The starting design is a nanobody against a DUF6998 domain-containing protein from Gammaproteobacteria. Structures and changes in binding alike come from a model's prediction for each variant, not from measurement.

Target: MSNVKQIPEKIRKLYDIVNELEAMFPGRHFTPDGHLVGSIGEVLAEYHYGLELFQASVEIHDGKSPCGKLVQVKATQSKSIGLRSEPEHLLVLKILPSGSSEMIYNGPGKIAWAHAGKMQKNGQRALSVTKMRGLMLEIETKHQLPMVAV

Starting nanobody: QVQLQESGGGLVQAGGSLRLSCAASGRTNVLTLTGWFRQAPGKEREFVTAISWSGIPTNYADSVKGRFTISRDNAKNTAYLQMNSLKPEDTAVYYCAGARGFFTFSPSEYRYWGQGTQVTVSS

Numbering is sequential along each chain, with no antibody scheme. CDR1 lies against the end of a target helix, around Met136 to Glu138, and CDR2 follows the target's C-terminal loop from Thr141 to Ala149. In CDR3, the binder's Arg100 pairs its backbone with target Met103, while Phe102 sits between that strand and the helix bearing target His48 and Tyr49. Each candidate is compared with the reference, the best design so far.

## Candidate 1: positions 54 and 109

In p.Ser54Glu/p.Glu109Met, the CDR2 serine hydrogen-bonds to the backbone of target Met147, and the CDR3 glutamate only grazes target Ser98 and Ser100. Under these edits, predicted binding is worse. The model cannot place the binder reliably, so the cause stays open, though glutamate is a poor donor for a backbone carbonyl.

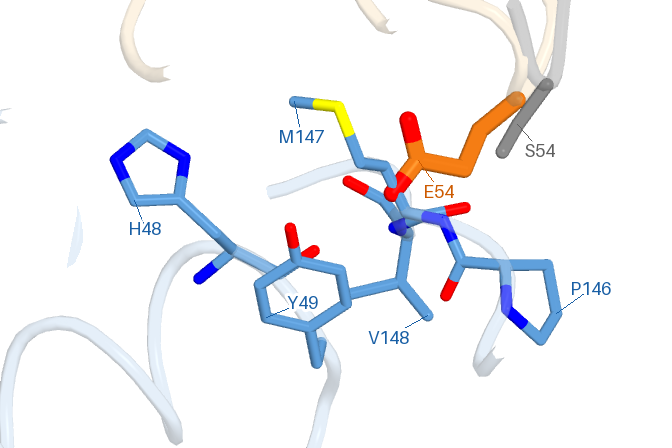
p.Ser54Glu laid onto the reference pose near target Pro146, Met147 and Val148, with the old side chain gray, the new one orange and target residues blue. The close-ups each come from a single predicted structure, whose polar contacts are dashed; the description keeps to bonds found in a majority of the models.

## Candidate 2: positions 27 and 52

With p.Arg27Tyr/p.Ser52Arg, the binder gives up an arginine that rests on target Leu137 and salt-bridges Glu138, and a serine touching target Met147. The variant is predicted to be affinity-lowering. No dependable pose emerges. Arginine may be too bulky at 52, but either edit could be responsible.

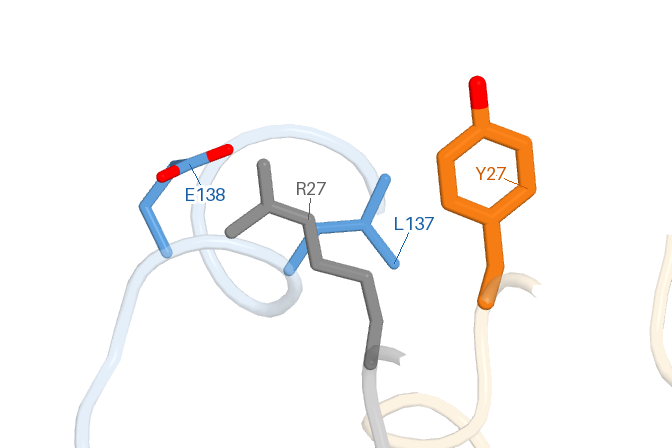
p.Arg27Tyr beside target Leu137 and Glu138.

## Candidate 3: positions 27 and 30

p.Arg27His/p.Val30Ile replaces the same arginine, along with a CDR1 valine lying on target Met136 and Leu137. With these edits, the complex is expected to form more readily, and this becomes the reference. His27 keeps the leucine contact without the salt bridge, and Ile30 keeps both hydrophobic partners. Its extra carbon may fill that patch better. The binder's Arg111 also stops crowding the like-charged target Arg133, so credit is hard to assign.

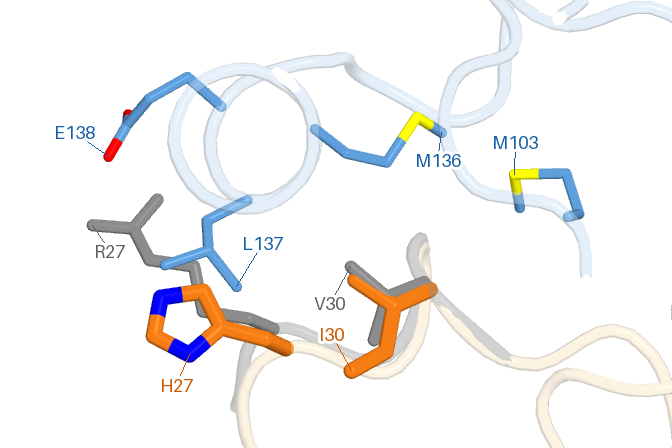
p.Val30Ile and p.Arg27His with target Met103, Met136, Leu137 and Glu138.

## Candidate 4: positions 56 and 102

In p.Ile56Phe/p.Phe102Gln, the isoleucine covers target Val148 and Ala149, and the phenylalanine nestles among target His48, Tyr49, Leu93, Ser101 to Met103, and Met147. Modelled binding is far worse, and the pose becomes uncertain. A polar amide in that largely hydrophobic pocket is the likelier problem, although the larger ring at 56 may contribute.

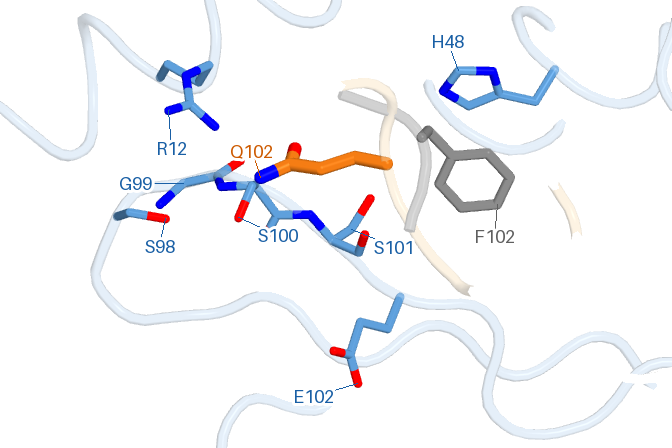
p.Phe102Gln laid onto the reference pose, with target Arg12, His48 and Ser98 to Glu102.

## Candidate 5: positions 52 and 54

p.Ser52Asn/p.Ser54Val changes two serines touching target Met147, the second also contacting Pro146 and bonding to the Met147 backbone. The variant is predicted to be roughly affinity-preserving, and the reference stands. Both replacements touch the methionine, but valine cannot make the hydrogen bond. A new bond from the binder's Arg100 to the backbone of target Ile104 may compensate.

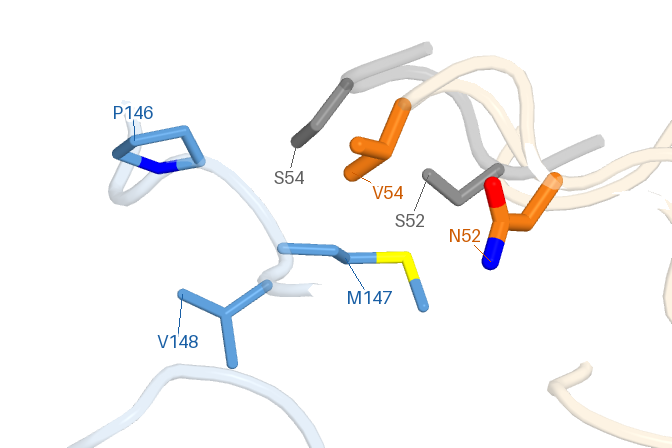
p.Ser54Val and p.Ser52Asn against target Pro146, Met147 and Val148.

## Candidate 6: position 105

p.Phe105Val shrinks a CDR3 residue with no lasting target contact. The complex is expected to form about as readily, so the edit is not kept. Valine also stays clear of the target, while the binder's Glu109 gains a hydrogen bond to target Ser100. The ring seems dispensable in this setting.

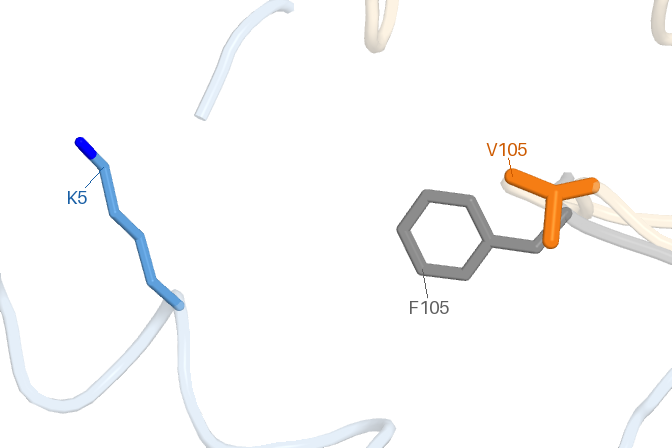
p.Phe105Val with target Lys5.

## Candidate 7: positions 27 and 53

p.His27Arg/p.Trp53Gly restores arginine where histidine touches target Leu137, and removes a CDR2 tryptophan resting on target Thr141. Predicted binding is essentially unaffected, and the reference stays. Arg27 regains the salt bridge to target Glu138 and bonds to the Leu137 backbone, while Gly53 makes no stable contact. Either both edits matter little or they cancel.

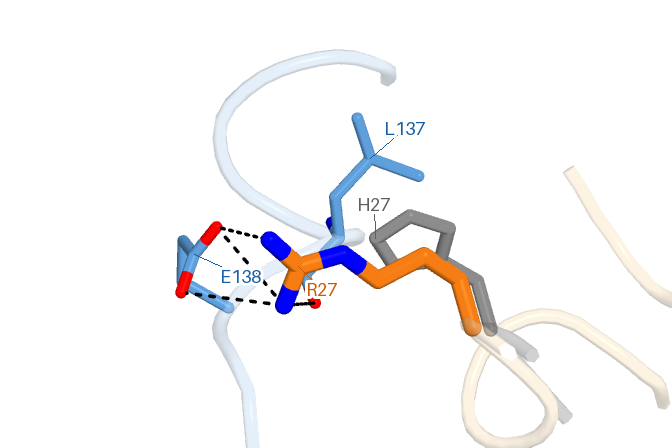
p.His27Arg beside target Leu137 and Glu138.

## Candidate 8: positions 53 and 102

p.Trp53Gly/p.Phe102Leu takes the same tryptophan off target Thr141 and trims the phenylalanine in the pocket by target His48 and Tyr49. The variant is predicted to be affinity-enhancing, and both edits enter the reference. Leu102 keeps most of the packing and adds hydrogen bonds from its backbone to target His48 and the Ser101 backbone. Binder Glu109 also bonds to target Ser100. Since Gly53 stays off the target, a better-seated Leu102 is the plausible explanation, though it is never tested alone.

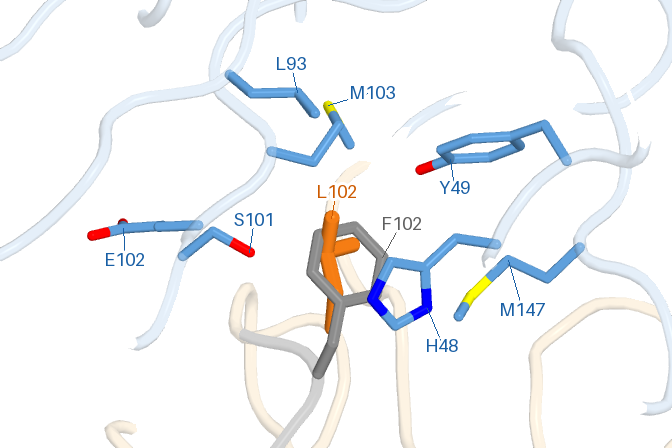
p.Phe102Leu among target His48, Tyr49, Leu93, Ser101, Glu102, Met103 and Met147.

## Candidate 9: positions 27 and 29

In p.His27Tyr/p.Asn29Trp, the histidine leans on target Leu137. The asparagine hydrogen-bonds to the backbone of target Met136, Leu137 and Ile139, and through its own backbone to Gln144. The complex is expected to form far less readily, with no reliable pose. Asparagine appears to cap the target helix, which a bulky indole could hardly do, though Tyr27 may share the blame.

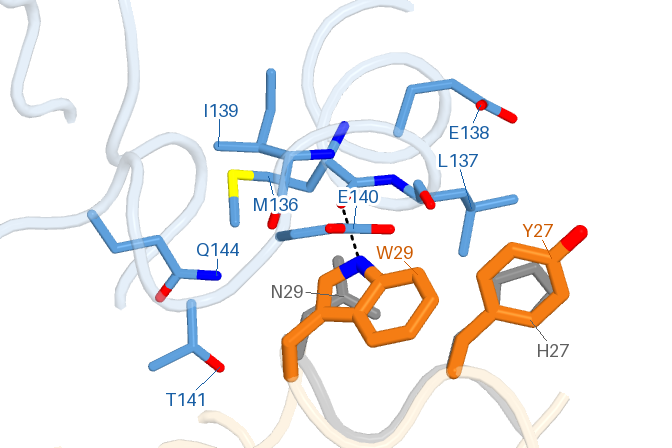
p.Asn29Trp and p.His27Tyr with target Met136 to Thr141 and Gln144.

## Candidate 10: positions 30 and 111

p.Ile30Lys/p.Arg111Asn replaces the isoleucine on target Met136 and Leu137, and a CDR3 arginine that salt-bridges target Glu102 while lying near Arg133. Under this pair, computed binding is far worse. The pose is unresolved, but putting charge on a hydrophobic patch and removing a salt bridge could each be costly.

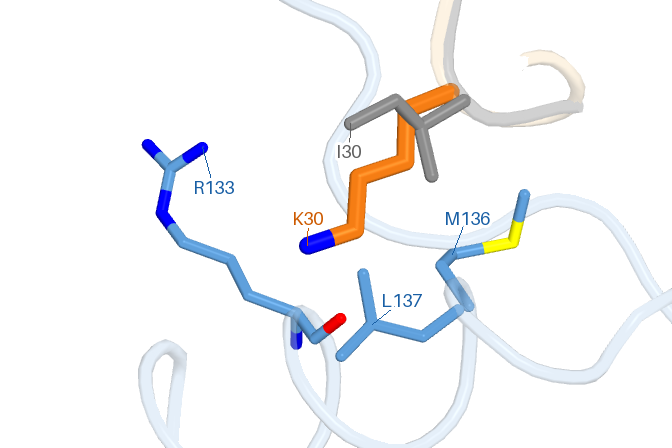
p.Ile30Lys laid onto the reference pose near target Arg133, Met136 and Leu137.

## Candidate 11: positions 27 and 109

p.His27Arg/p.Glu109Asp alters the histidine on target Leu137 and shortens the glutamate bonded to target Ser100. The variant is predicted to be strongly affinity-lowering, and the model settles on no pose. Arg27 is tolerated in earlier designs, so suspicion falls on aspartate's shorter reach, although the surrounding sequence now differs.

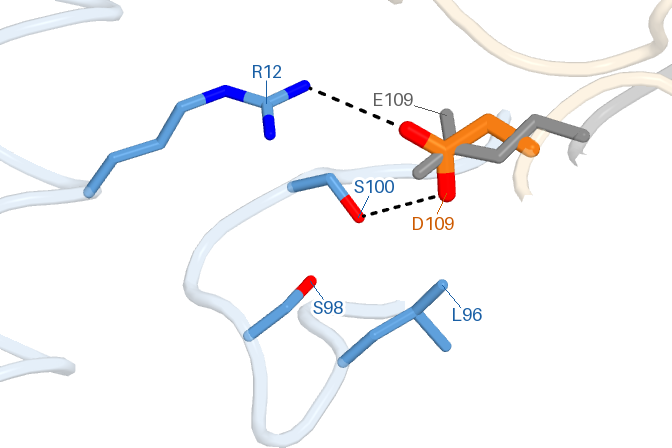
p.Glu109Asp with target Arg12, Leu96, Ser98 and Ser100.

## Candidate 12: positions 100 and 103

In p.Arg100Tyr/p.Phe103Pro, the arginine touches target Glu102, sits near Arg133 and pairs its backbone with Met103. The phenylalanine lies on target Pro8 and His48, its backbone bonded to Arg12. The complex is expected to form much less readily. Tyr100 keeps the backbone pairing and rests on target Arg133, but Pro103 merely brushes His48, and binder Leu102 loses target Leu93. Proline probably both removes packing and distorts the loop.

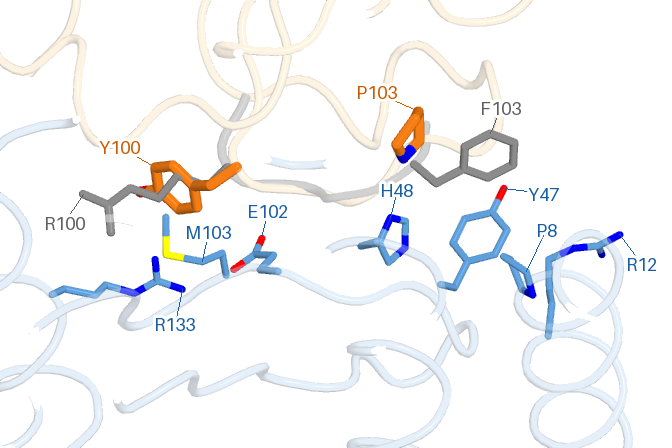
p.Arg100Tyr and p.Phe103Pro with target Pro8, Arg12, Tyr47, His48, Glu102, Met103 and Arg133.

## Candidate 13: position 52

p.Ser52Gly removes the small side chain touching target Met147. Predicted binding is worse. Glycine loses that contact and, next to the binder's Gly53, may leave CDR2 too flexible.

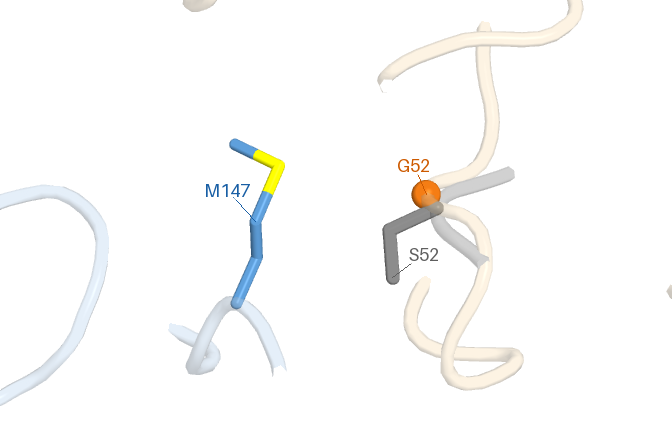
p.Ser52Gly beside target Met147.

## Candidate 14: positions 27 and 103

p.His27Leu/p.Phe103Leu replaces the rings lying on target Leu137 and on target Pro8 and His48. The variant is predicted to be affinity-lowering. Leu27 comes away from the target, and binder Asn29 loses most of its hydrogen bonds. Leu103 touches target Pro8 and Tyr47, without the backbone bond to Arg12. Both loops seem less well seated, despite some new CDR3 contacts.

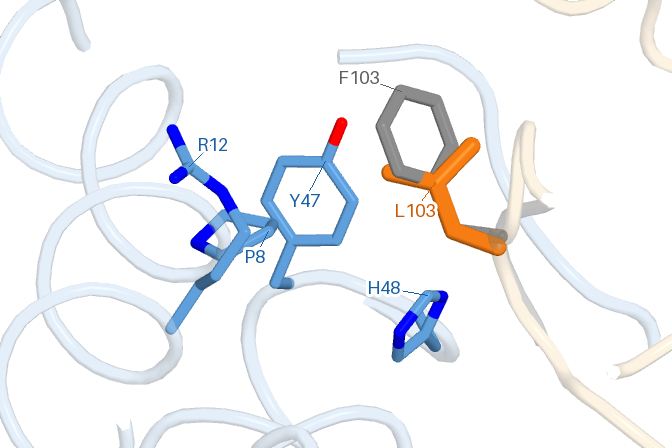
p.Phe103Leu with target Pro8, Arg12, Tyr47 and His48.

## Candidate 15: positions 52 and 54

p.Ser52Gly/p.Ser54Lys changes the serine touching target Met147 and the one that contacts Pro146 and bonds to the Met147 backbone. The complex is expected to form far less readily. Gly52 loses contact, and Lys54 retains only target Pro146. The drop exceeds that for Gly52 alone, implicating lysine. Because Val54 also lacks the hydrogen bond yet is tolerated alongside Asn52, length or charge may be the problem.

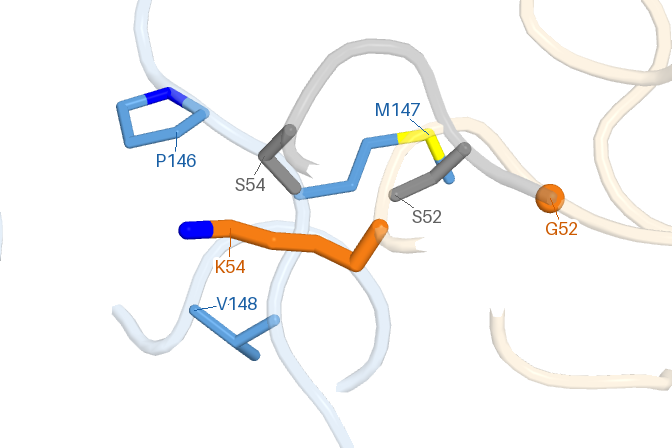
p.Ser54Lys and p.Ser52Gly against target Pro146, Met147 and Val148.

## Candidate 16: position 104

p.Thr104Val swaps a hydroxyl for a methyl on a CDR3 residue with no persistent target contact. Under this edit, predicted binding is far better, and it becomes the reference. Val104 only skims target Arg12 and Ser100, which hardly explains so large a gain. Binder Glu109 loses its bond to target Ser100 and now salt-bridges Arg12, so the effect may come through the loop's conformation.

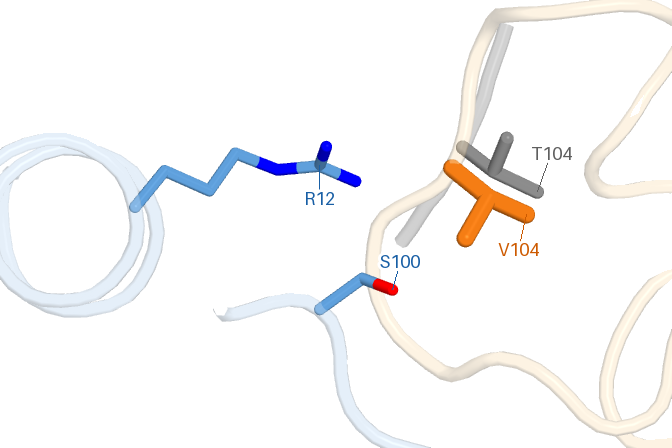
p.Thr104Val near target Arg12 and Ser100.

## Candidate 17: positions 53 and 103

p.Gly53Trp/p.Phe103Leu restores tryptophan where glycine makes no contact, and replaces the phenylalanine that rests on target Pro8 and bonds through its backbone to Arg12. The variant is predicted to be affinity-lowering. Trp53 just grazes target Thr141, and Leu103 shifts onto Arg12 and Ser100, again without the hydrogen bond. CDR2 also rearranges: Pro57 gains contacts, but Ser54 loses its bond to target Met147 and Ile56 leaves Val148 and Ala149. Either disturbance could account for the decline.

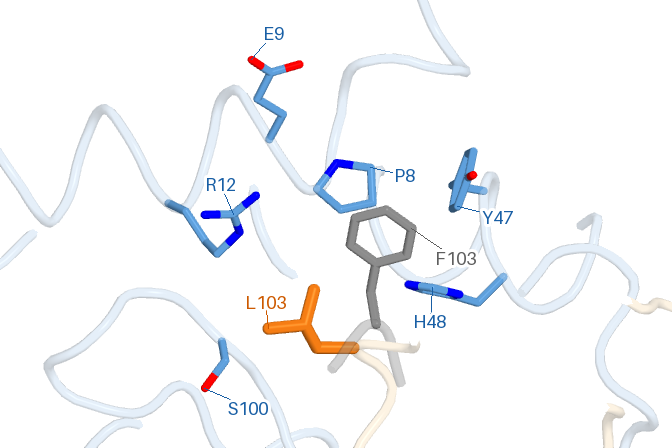
p.Phe103Leu with target Pro8, Glu9, Arg12, Tyr47, His48 and Ser100.

## Candidate 18: position 105

p.Phe105Leu changes the CDR3 phenylalanine that stays off the target. The complex is expected to form less readily. Leucine makes no lasting contact either, and the slight contact gains nearby do not explain the result. Valine here is neutral in an earlier reference, so any effect on loop shape may depend on context.

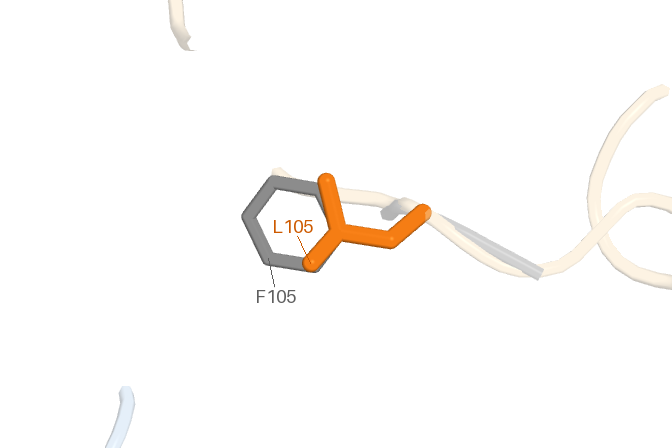
Close-up of p.Phe105Leu, with no target residue near enough to draw.

## The resulting design

The best design is candidate 16, carrying p.Arg27His/p.Val30Ile/p.Trp53Gly/p.Phe102Leu/p.Thr104Val. It is predicted to bind far better than the start, with a confidently modelled interface.

Final nanobody: QVQLQESGGGLVQAGGSLRLSCAASGHTNILTLTGWFRQAPGKEREFVTAISGSGIPTNYADSVKGRFTISRDNAKNTAYLQMNSLKPEDTAVYYCAGARGLFVFSPSEYRYWGQGTQVTVSS

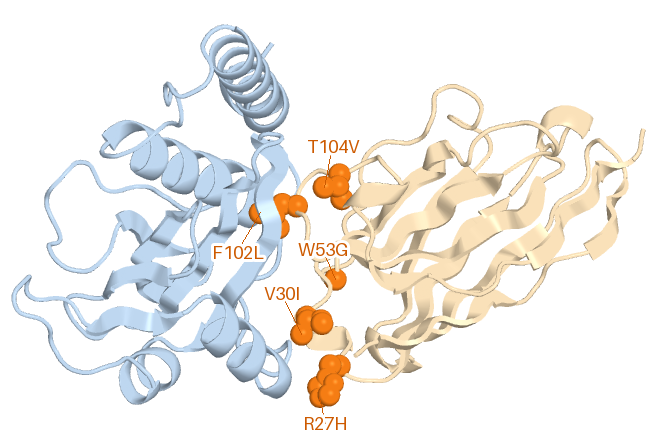
The whole final complex, with the target pale blue, the binder pale orange and side chains that differ from the start as orange spheres.

## What this target wants

In CDR3, the predictions favor a hydrophobic residue at 102, with leucine the best seen, in the pocket of target His48, Tyr49, Leu93 and Met147. Backbone bonds from binder positions 100 and 102 hold the loop to the target strand. They also favor Phe103 on target Pro8, valine at 104, and a full-length glutamate at 109 reaching target Arg12.

In CDR1, they favor Asn29 capping the target helix and an aliphatic residue at 30 on target Met136 and Leu137. Histidine suffices at 27, without a salt bridge. In CDR2, they favor compact, uncharged side chains at 52 and 54 beside target Met147, and Ile56 over Val148 and Ala149. Position 53 needs no large ring.

The predictions argue against glycine at 52 and leucine at 105. With less certainty, since these edits come in pairs, they also disfavor charge at 30 or 54, bulk at 29 or 52, a polar residue at 102, proline or leucine at 103, and aspartate at 109.